# Fitting a minibinder to a Terriglobus acetyltransferase

The starting design is a 63-residue minibinder that rests two helices against its target, a putative acetyltransferase from Terriglobus. Every structure and binding outcome here is a computed prediction, not a measurement.

Target: MEYLHTAEHPATRTPARYYRMVSPDGEHVGNINLRLDNSEAITRYAGHIGYEVLPEHRGHRYAANAVRLMIPIAREHGIDPLWITCDPGNTASRRTLELAGAEYVETVSVLYNNAIFLAGHPRKCRYRLQTAQESNAHKVPSEQP

Starting binder: MEELIKQLKENRKDKKKVLDSIHKKYKKSKSKKEKKELLEKYFDAYIAFTRTFDSLIIAIMKQ

This is the structural model for those sequences.
Amino acid sequence: MEYLHTAEHPATRTPARYYRMVSPDGEHVGNINLRLDNSEAITRYAGHIGYEVLPEHRGHRYAANAVRLMIPIAREHGIDPLWITCDPGNTASRRTLELAGAEYVETVSVLYNNAIFLAGHPRKCRYRLQTAQESNAHKVPSEQP
Amino acid sequence: MEELIKQLKENRKDKKKVLDSIHKKYKKSKSKKEKKELLEKYFDAYIAFTRTFDSLIIAIMKQ
């Protein structure tokens, strides 16, 4: 979460910020990116968020924590809701999004192309996180533990 | 269009191999300087790998 790199895309217009995930011990454990674009390709299929936790560091909720850290950044860029997608069979990612507080919305078909989309990534589960709420100092009783 | 998508898939496999290779070297390194350099290379590789996915989705959407 220490390194920010905003890059213009070379062939497509997909502006994004890229971050390193670092554990409390200073270990590099993964990466997360935030796409600063609200096109249908992003909001419906790719999602605003992509992340990967290194295999040896999985099972520690690093991804869920990193997703939550993206919320204020997304808000600064006027992104609300924050859309995140994953494959329906990716139970680890679905659990990560639930732990991050994301709401399941629907599962959609990615635009099918015959032999090119081999092996069953033709559908995406769409999750959302609201980014603008509860910043306004309102002490809603239902928000307490 | 299919040719572009096949090229993007192949490129994505190449970027994944680079990413994994850098990760393996990082785990083995005992040098602070080398580890720092490998982390920067890993970050560049991660960005490249991630953009192959974005490019693939956008190419499919354009039909």

Helix 2 makes most of the contact. Its F43, Y46, I47 and T50 gather around Y18 on a target strand, D54 forms a salt bridge with target R35, and M61 meets a helical patch around target A41. Helix 1 reaches target L54, E56 and I116.

Each round makes substitutions in the template, meaning the best binder so far.

## Round 1

Q: Binder F43 and I47 both lean on target Y18. Is F43M/I47Y a favourable change?

A: No, it is predicted to be very unfavourable, with no reliable placement on the target. Losing the ring at 43 or adding bulk at 47 could spoil the fit.

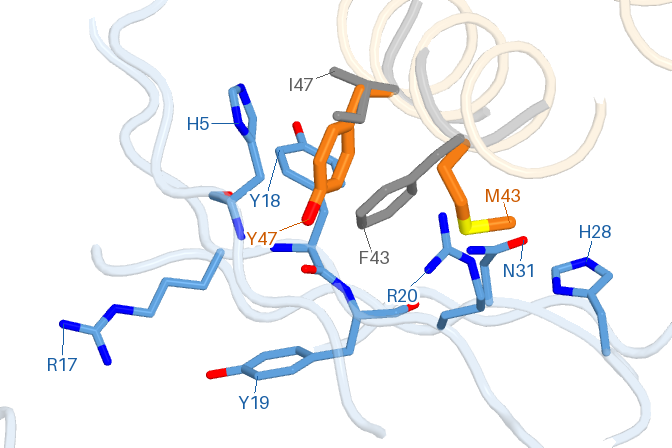
F43M/I47Y laid onto the template's pose, with old side chains gray, new ones orange and target residues, including Y18 and Y19, blue. Throughout, dashed lines are the polar contacts of just the one model drawn; some don't hold up in repeat predictions, and the text doesn't count them.

## Round 2

Q: Binder F43 touches target Y18 and Y19, while Y46 hydrogen-bonds to target N33. Is F43Y/Y46Q an upgrade?

A: No, it's a large predicted downgrade, and the pose is uncertain. Glutamine may cover the strands poorly, or the added hydroxyl at 43 may lack a partner.

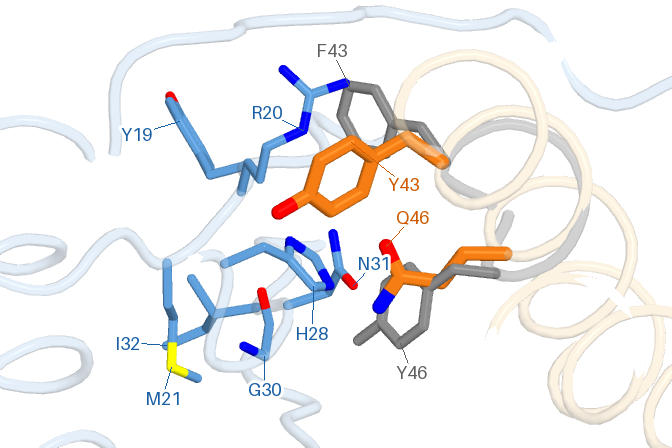
F43Y/Y46Q laid onto the template's pose, near target Y19, H28 and N31.

## Round 3

Q: Binder L19 grazes target E52, and T50 rests on target Y18. Is L19P/T50V bad news for binding?

A: Yes, the prediction is very bad news, and no convincing complex forms. Proline probably disrupts helix 1, though valine's effect cannot be separated out.

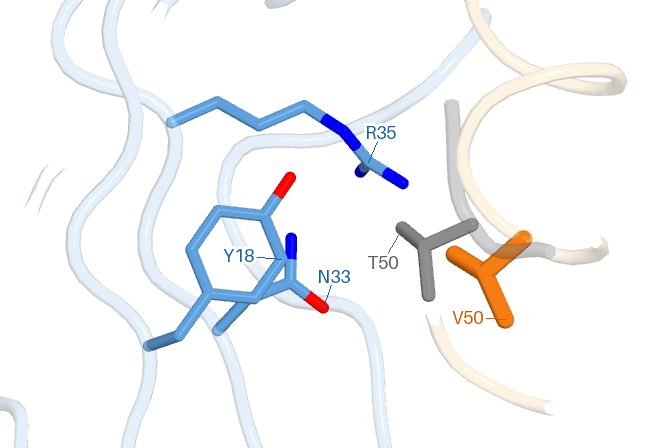
T50V beside target Y18, N33 and R35.

## Round 4

Q: Binder F53 meets target A46, and I60 meets target F117. Does the binder bind better with F53H/I60V?

A: No, predicted binding is worse. H53 only brushes target R35, and V60 moves to target Y112. Smaller side chains may bury less nonpolar surface, despite contacts gained elsewhere.

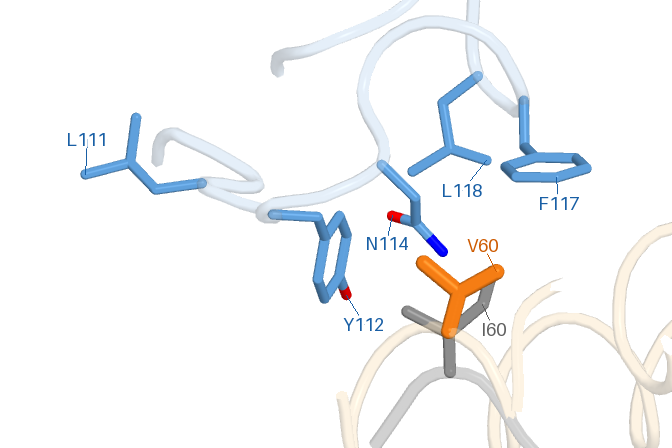
I60V near target Y112 and F117.

## Round 5

Q: Binder Y42, Y46 and D54 contact target H28, N33 and R35, respectively. In which direction does Y42R/Y46E/D54V push binding?

A: Sharply downward in the prediction, leaving no dependable pose. Giving up two rings and a salt bridge together is plausibly too costly.

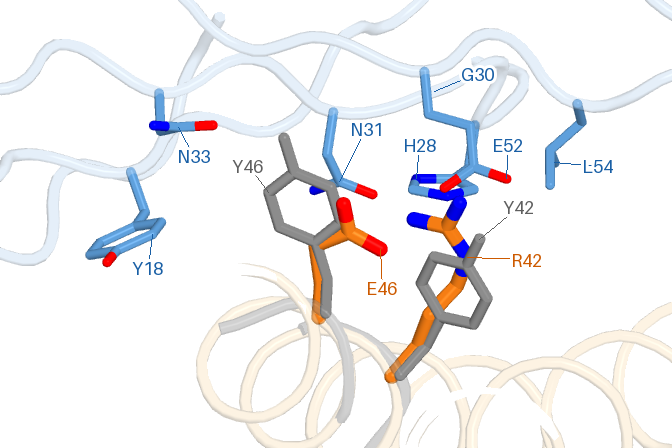
Y42R/Y46E laid onto the template's pose, near target H28, N33 and E52.

## Round 6

Q: Binder D54 pairs with target R35, while K9 and I58 skim target I116 and A41, respectively. Is K9E/D54N/I58L favourable?

A: No, it is modelled as strongly unfavourable, and its position is unclear. Neutral asparagine cannot keep the salt bridge, making it a suspect, though the other substitutions may contribute.

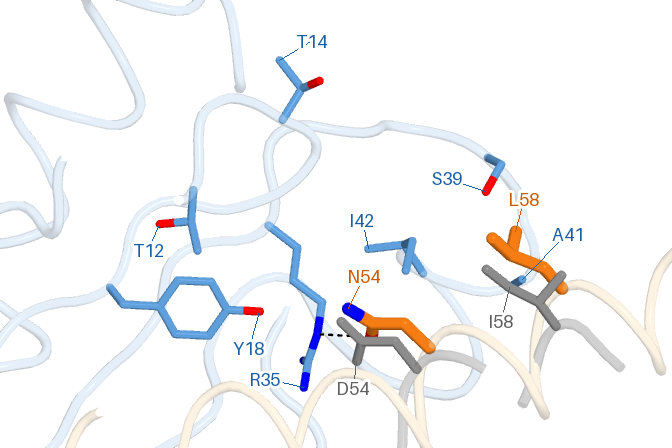
D54N/I58L beside target R35 and A41.

## Round 7

Q: Binder R12 has no stable contact, while Y46 meets target Y18, N31 and N33. Is R12L/Y46W an upgrade?

A: Yes, it's a predicted upgrade, and both substitutions enter the template. L12 finds target F117, and W46 extends to target I32 while giving up the N33 hydrogen bond. The binder shifts, its Y26 taking over target E56 from H23 and K27. Either substitution could help by burying more nonpolar surface.

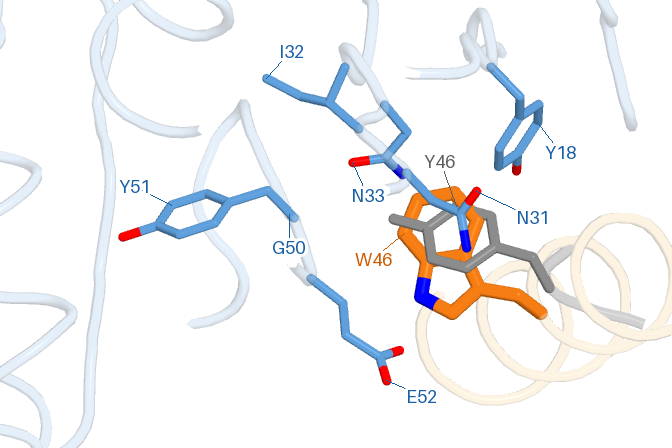
Y46W against target Y18, N31, I32 and N33.

## Round 8

Q: Binder M61 nestles among target E40, A41, Y45 and Y112. Is M61K bad news?

A: Yes, it's bad news for predicted binding. K61 gains a salt bridge to target E40 but leaves both tyrosines. The charge pair apparently cannot repay the lost hydrophobic packing.

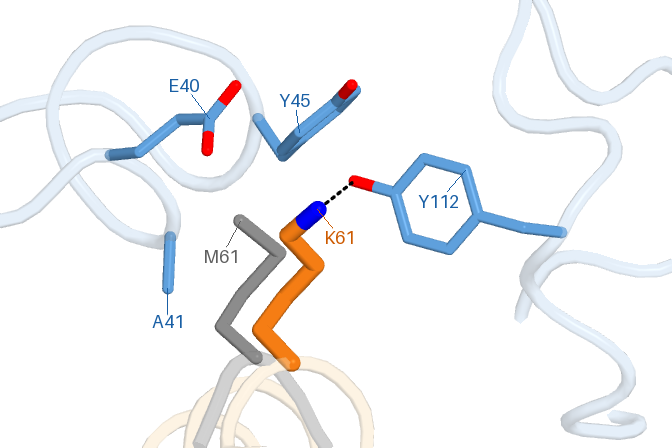
M61K among target E40, A41, Y45 and Y112.

## Round 9

Q: Binder Y42 hydrogen-bonds to target E52, and F43 spans target Y18, Y19, R20, H28 and N31. Is binding better with Y42F/F43E?

A: No, it is predicted to be far worse. The pose shifts, F42 turns to target H28, N31 and L54, and E43 holds only a salt bridge to target R20. That seems a poor exchange for a well-seated ring and a hydrogen bond.

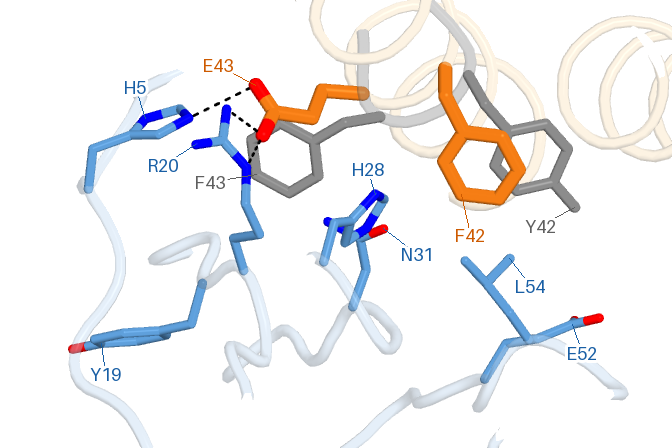
Y42F/F43E near target R20, H28 and E52.

## Round 10

Q: Binder Y42 holds target E52, F43 covers the strands, and R51 grazes target A7 and Y18. Which way does Y42F/F43R/R51S push binding?

A: Downward, as modelled. The binder shifts, F42 again leaves target E52, and neither R43 nor S51 finds a lasting partner. Arginine at 43 may be unwelcome beside the target's positive R20.

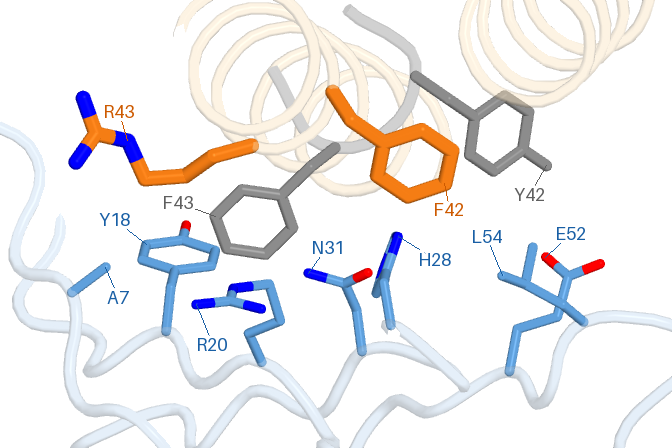
Y42F/F43R near target Y18, R20 and E52.

## Round 11

Q: Binder F43 covers the strands, D54 pairs with target R35, and I60 touches target Y112 and N114. Is F43I/D54P/I60R favourable?

A: No, the prediction is very unfavourable, with no trustworthy pose. Proline removes the acid and probably distorts helix 2, while the other substitutions may weaken packing.

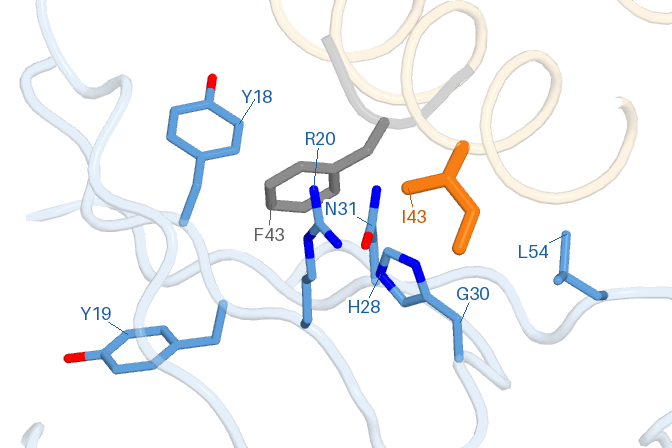
F43I among target Y18, R20 and H28.

## Round 12

Q: Binder Y42 bonds to target E52, F53 brushes target R35 and A46, and M61 lies around target A41. Is Y42R/F53Y/M61V an upgrade?

A: Yes, it's a computed upgrade, and all three carry forward. R42 forms a salt bridge with target E52, Y53 settles on target A46, and V61 keeps target A41 and Y45. Matching charges while preserving packing may explain the shared gain. Y42R also appears in round 5, suggesting that its companions cause the loss there.

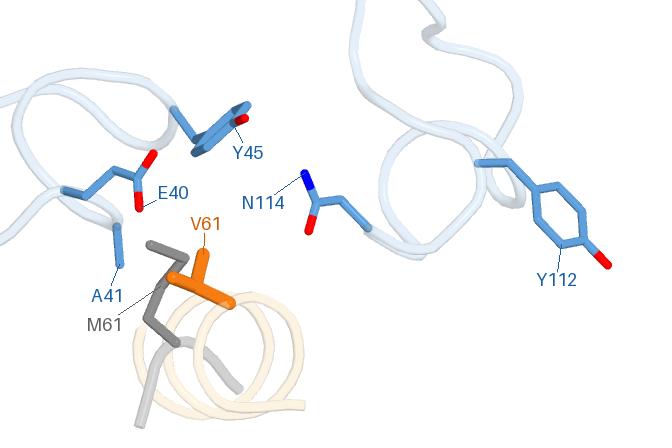
M61V beside target A41 and Y45.

## Round 13

Q: Binder I47 rests against target Y18. Is I47Y bad news?

A: Yes, predicted binding falls. Y47 keeps that contact, reaches target H9, A11 and T12, and hydrogen-bonds to the A11 backbone. These contacts do not explain the loss, and they show why touching more is no guarantee of improvement.

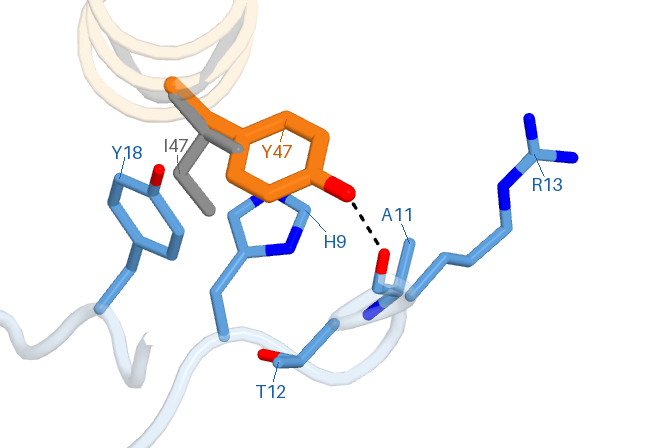
I47Y near target H9, A11, T12 and Y18.

## Round 14

Q: On helix 1, H23 now touches target L54 and hydrogen-bonds to target E56. Does the binder bind better with H23Y?

A: Yes, it is predicted to, and Y23 joins the template. It keeps both interactions and also lies against target P55 and E56. The larger ring probably covers this patch more fully while still offering a hydrogen bond donor.

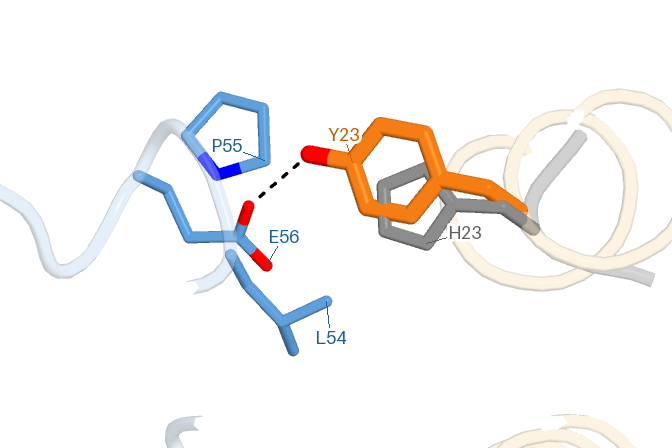
H23Y against target L54, P55 and E56.

## Round 15

Q: Binder L39 touches target H28 and L54, and I47 touches target H9 and Y18. In which direction does L39E/I47Y push binding?

A: Steeply downward in the prediction. E39 loses target L54, while Y47 keeps the same partners. Placing a charge beside leucine may compound the cost that I47Y shows alone.

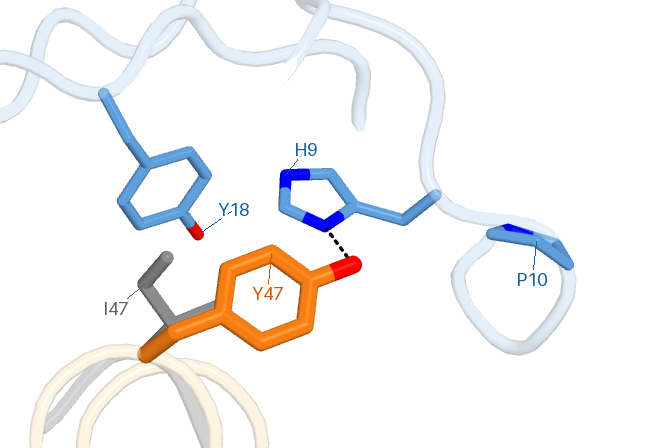
I47Y beside target H9, P10 and Y18.

## Round 16

Q: Binder Y23 covers target L54 through E56, and V61 sits on target A41 and Y45. Is Y23H/V61Q favourable?

A: No, it is computed to be highly unfavourable. H23 hardly reaches its patch, and Q61 trades target Y45 for a hydrogen bond to target E40. Both likely hurt, since one reverses a gain and the other echoes M61K.

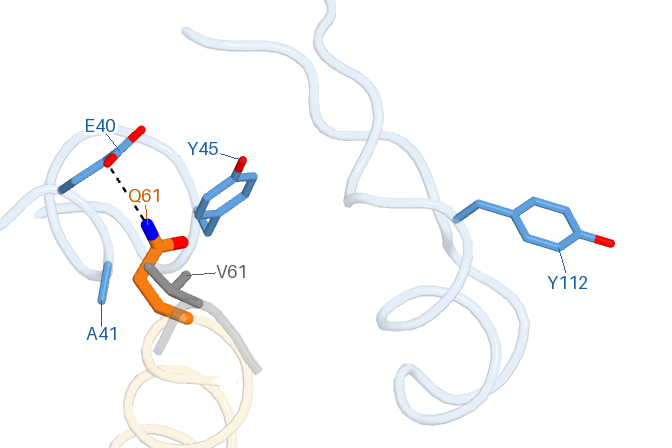
V61Q among target E40, A41 and Y45.

## Round 17

Q: Binder Y26 hydrogen-bonds to target E56. Is Y26K an upgrade?

A: No, it's a predicted sideways move, so the template keeps Y26. K26 forms a salt bridge with the same glutamate, apparently an even exchange of polar interactions.

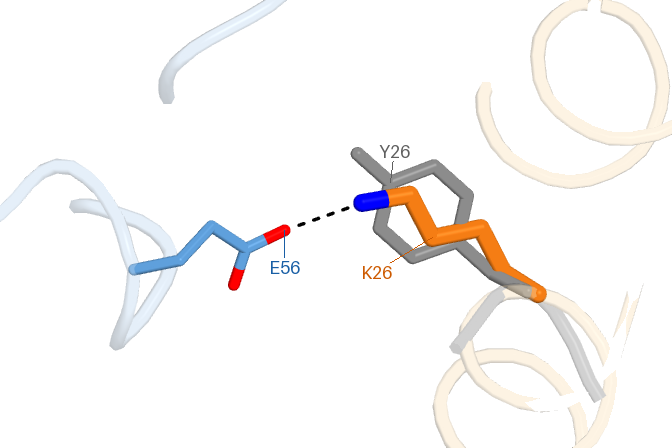
Y26K beside target E56.

## Round 18

Q: Binder I47 meets target H9 and Y18, I57 meets target A41, and I60 meets target Y112. Is I47Y/I57S/I60V bad news?

A: Yes, very bad news for modelled binding. Y47 keeps its partners, S57 only skims target A41 and A46, and V60 switches to target N114. Thinner packing near the end of helix 2 probably adds to the I47Y penalty.

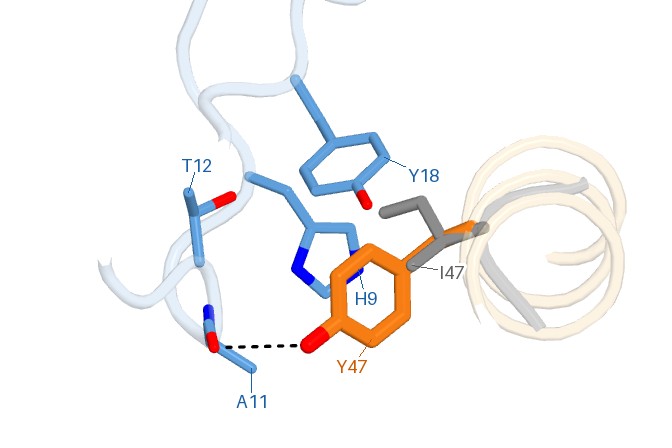
I47Y near target H9, A11 and Y18.

## Round 19

Q: Binder I5 now lacks a consistent contact, L39 touches target H28 and L54, and F43 covers the strands. Is binding better with I5V/L39W/F43S?

A: No, it is expected to be worse. V5 stays unengaged, W39 adds hydrogen bonds to target H28, and S43 makes only a hydrogen bond to target N31. The pose shifts, costing Y23 its bond to target E56. Losing the phenylalanine may outweigh whatever tryptophan adds.

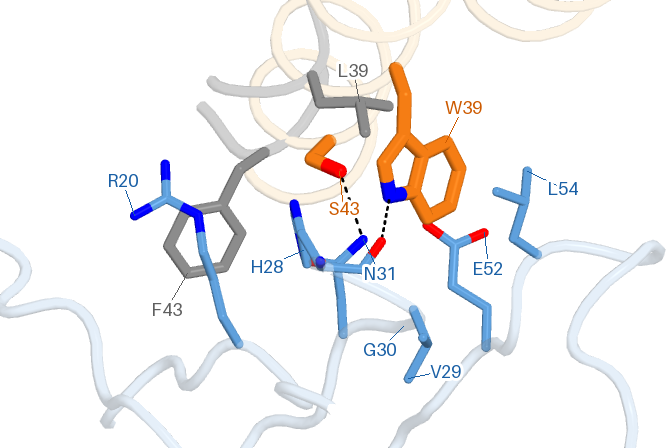
L39W/F43S near target H28, N31 and L54.

## What this target wants

The best design comes from round 14. It carries R12L/H23Y/Y42R/Y46W/F53Y/M61V, has a confidently modelled interface, and is predicted to bind far better than the start.

Final binder: MEELIKQLKENLKDKKKVLDSIYKKYKKSKSKKEKKELLEKRFDAWIAFTRTYDSLIIAIVKQ

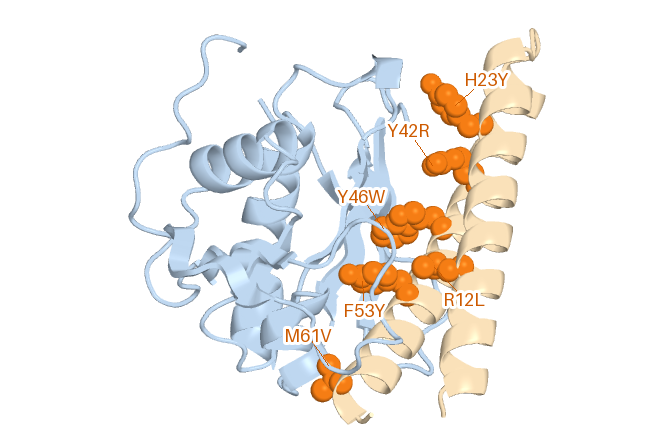
The final complex, with the target pale blue, the binder pale orange and the substituted side chains as orange spheres.

The predictions favour aromatic side chains over the target's strands, with F43 around target Y18 to R20 and W46 along target N31 to N33. Every variant replacing F43 fares worse, although none changes it alone. Nearby, binder position 47 prefers isoleucine to tyrosine.

Around this centre, they favour matched charges, with R42 facing target E52 and D54 facing target R35, though neither is tested in isolation. Y23 against target L54 to E56 is the clearest single gain, while position 26 accepts tyrosine or lysine. Y53 also combines packing with a hydrogen bond, reaching target K124 in the final complex.

Toward the ends of helix 2, the favoured residues are nonpolar: L39, I57, I60 and V61. The predictions argue against prolines within the helices and, most consistently, against giving up hydrophobic packing to gain a lone salt bridge or hydrogen bond.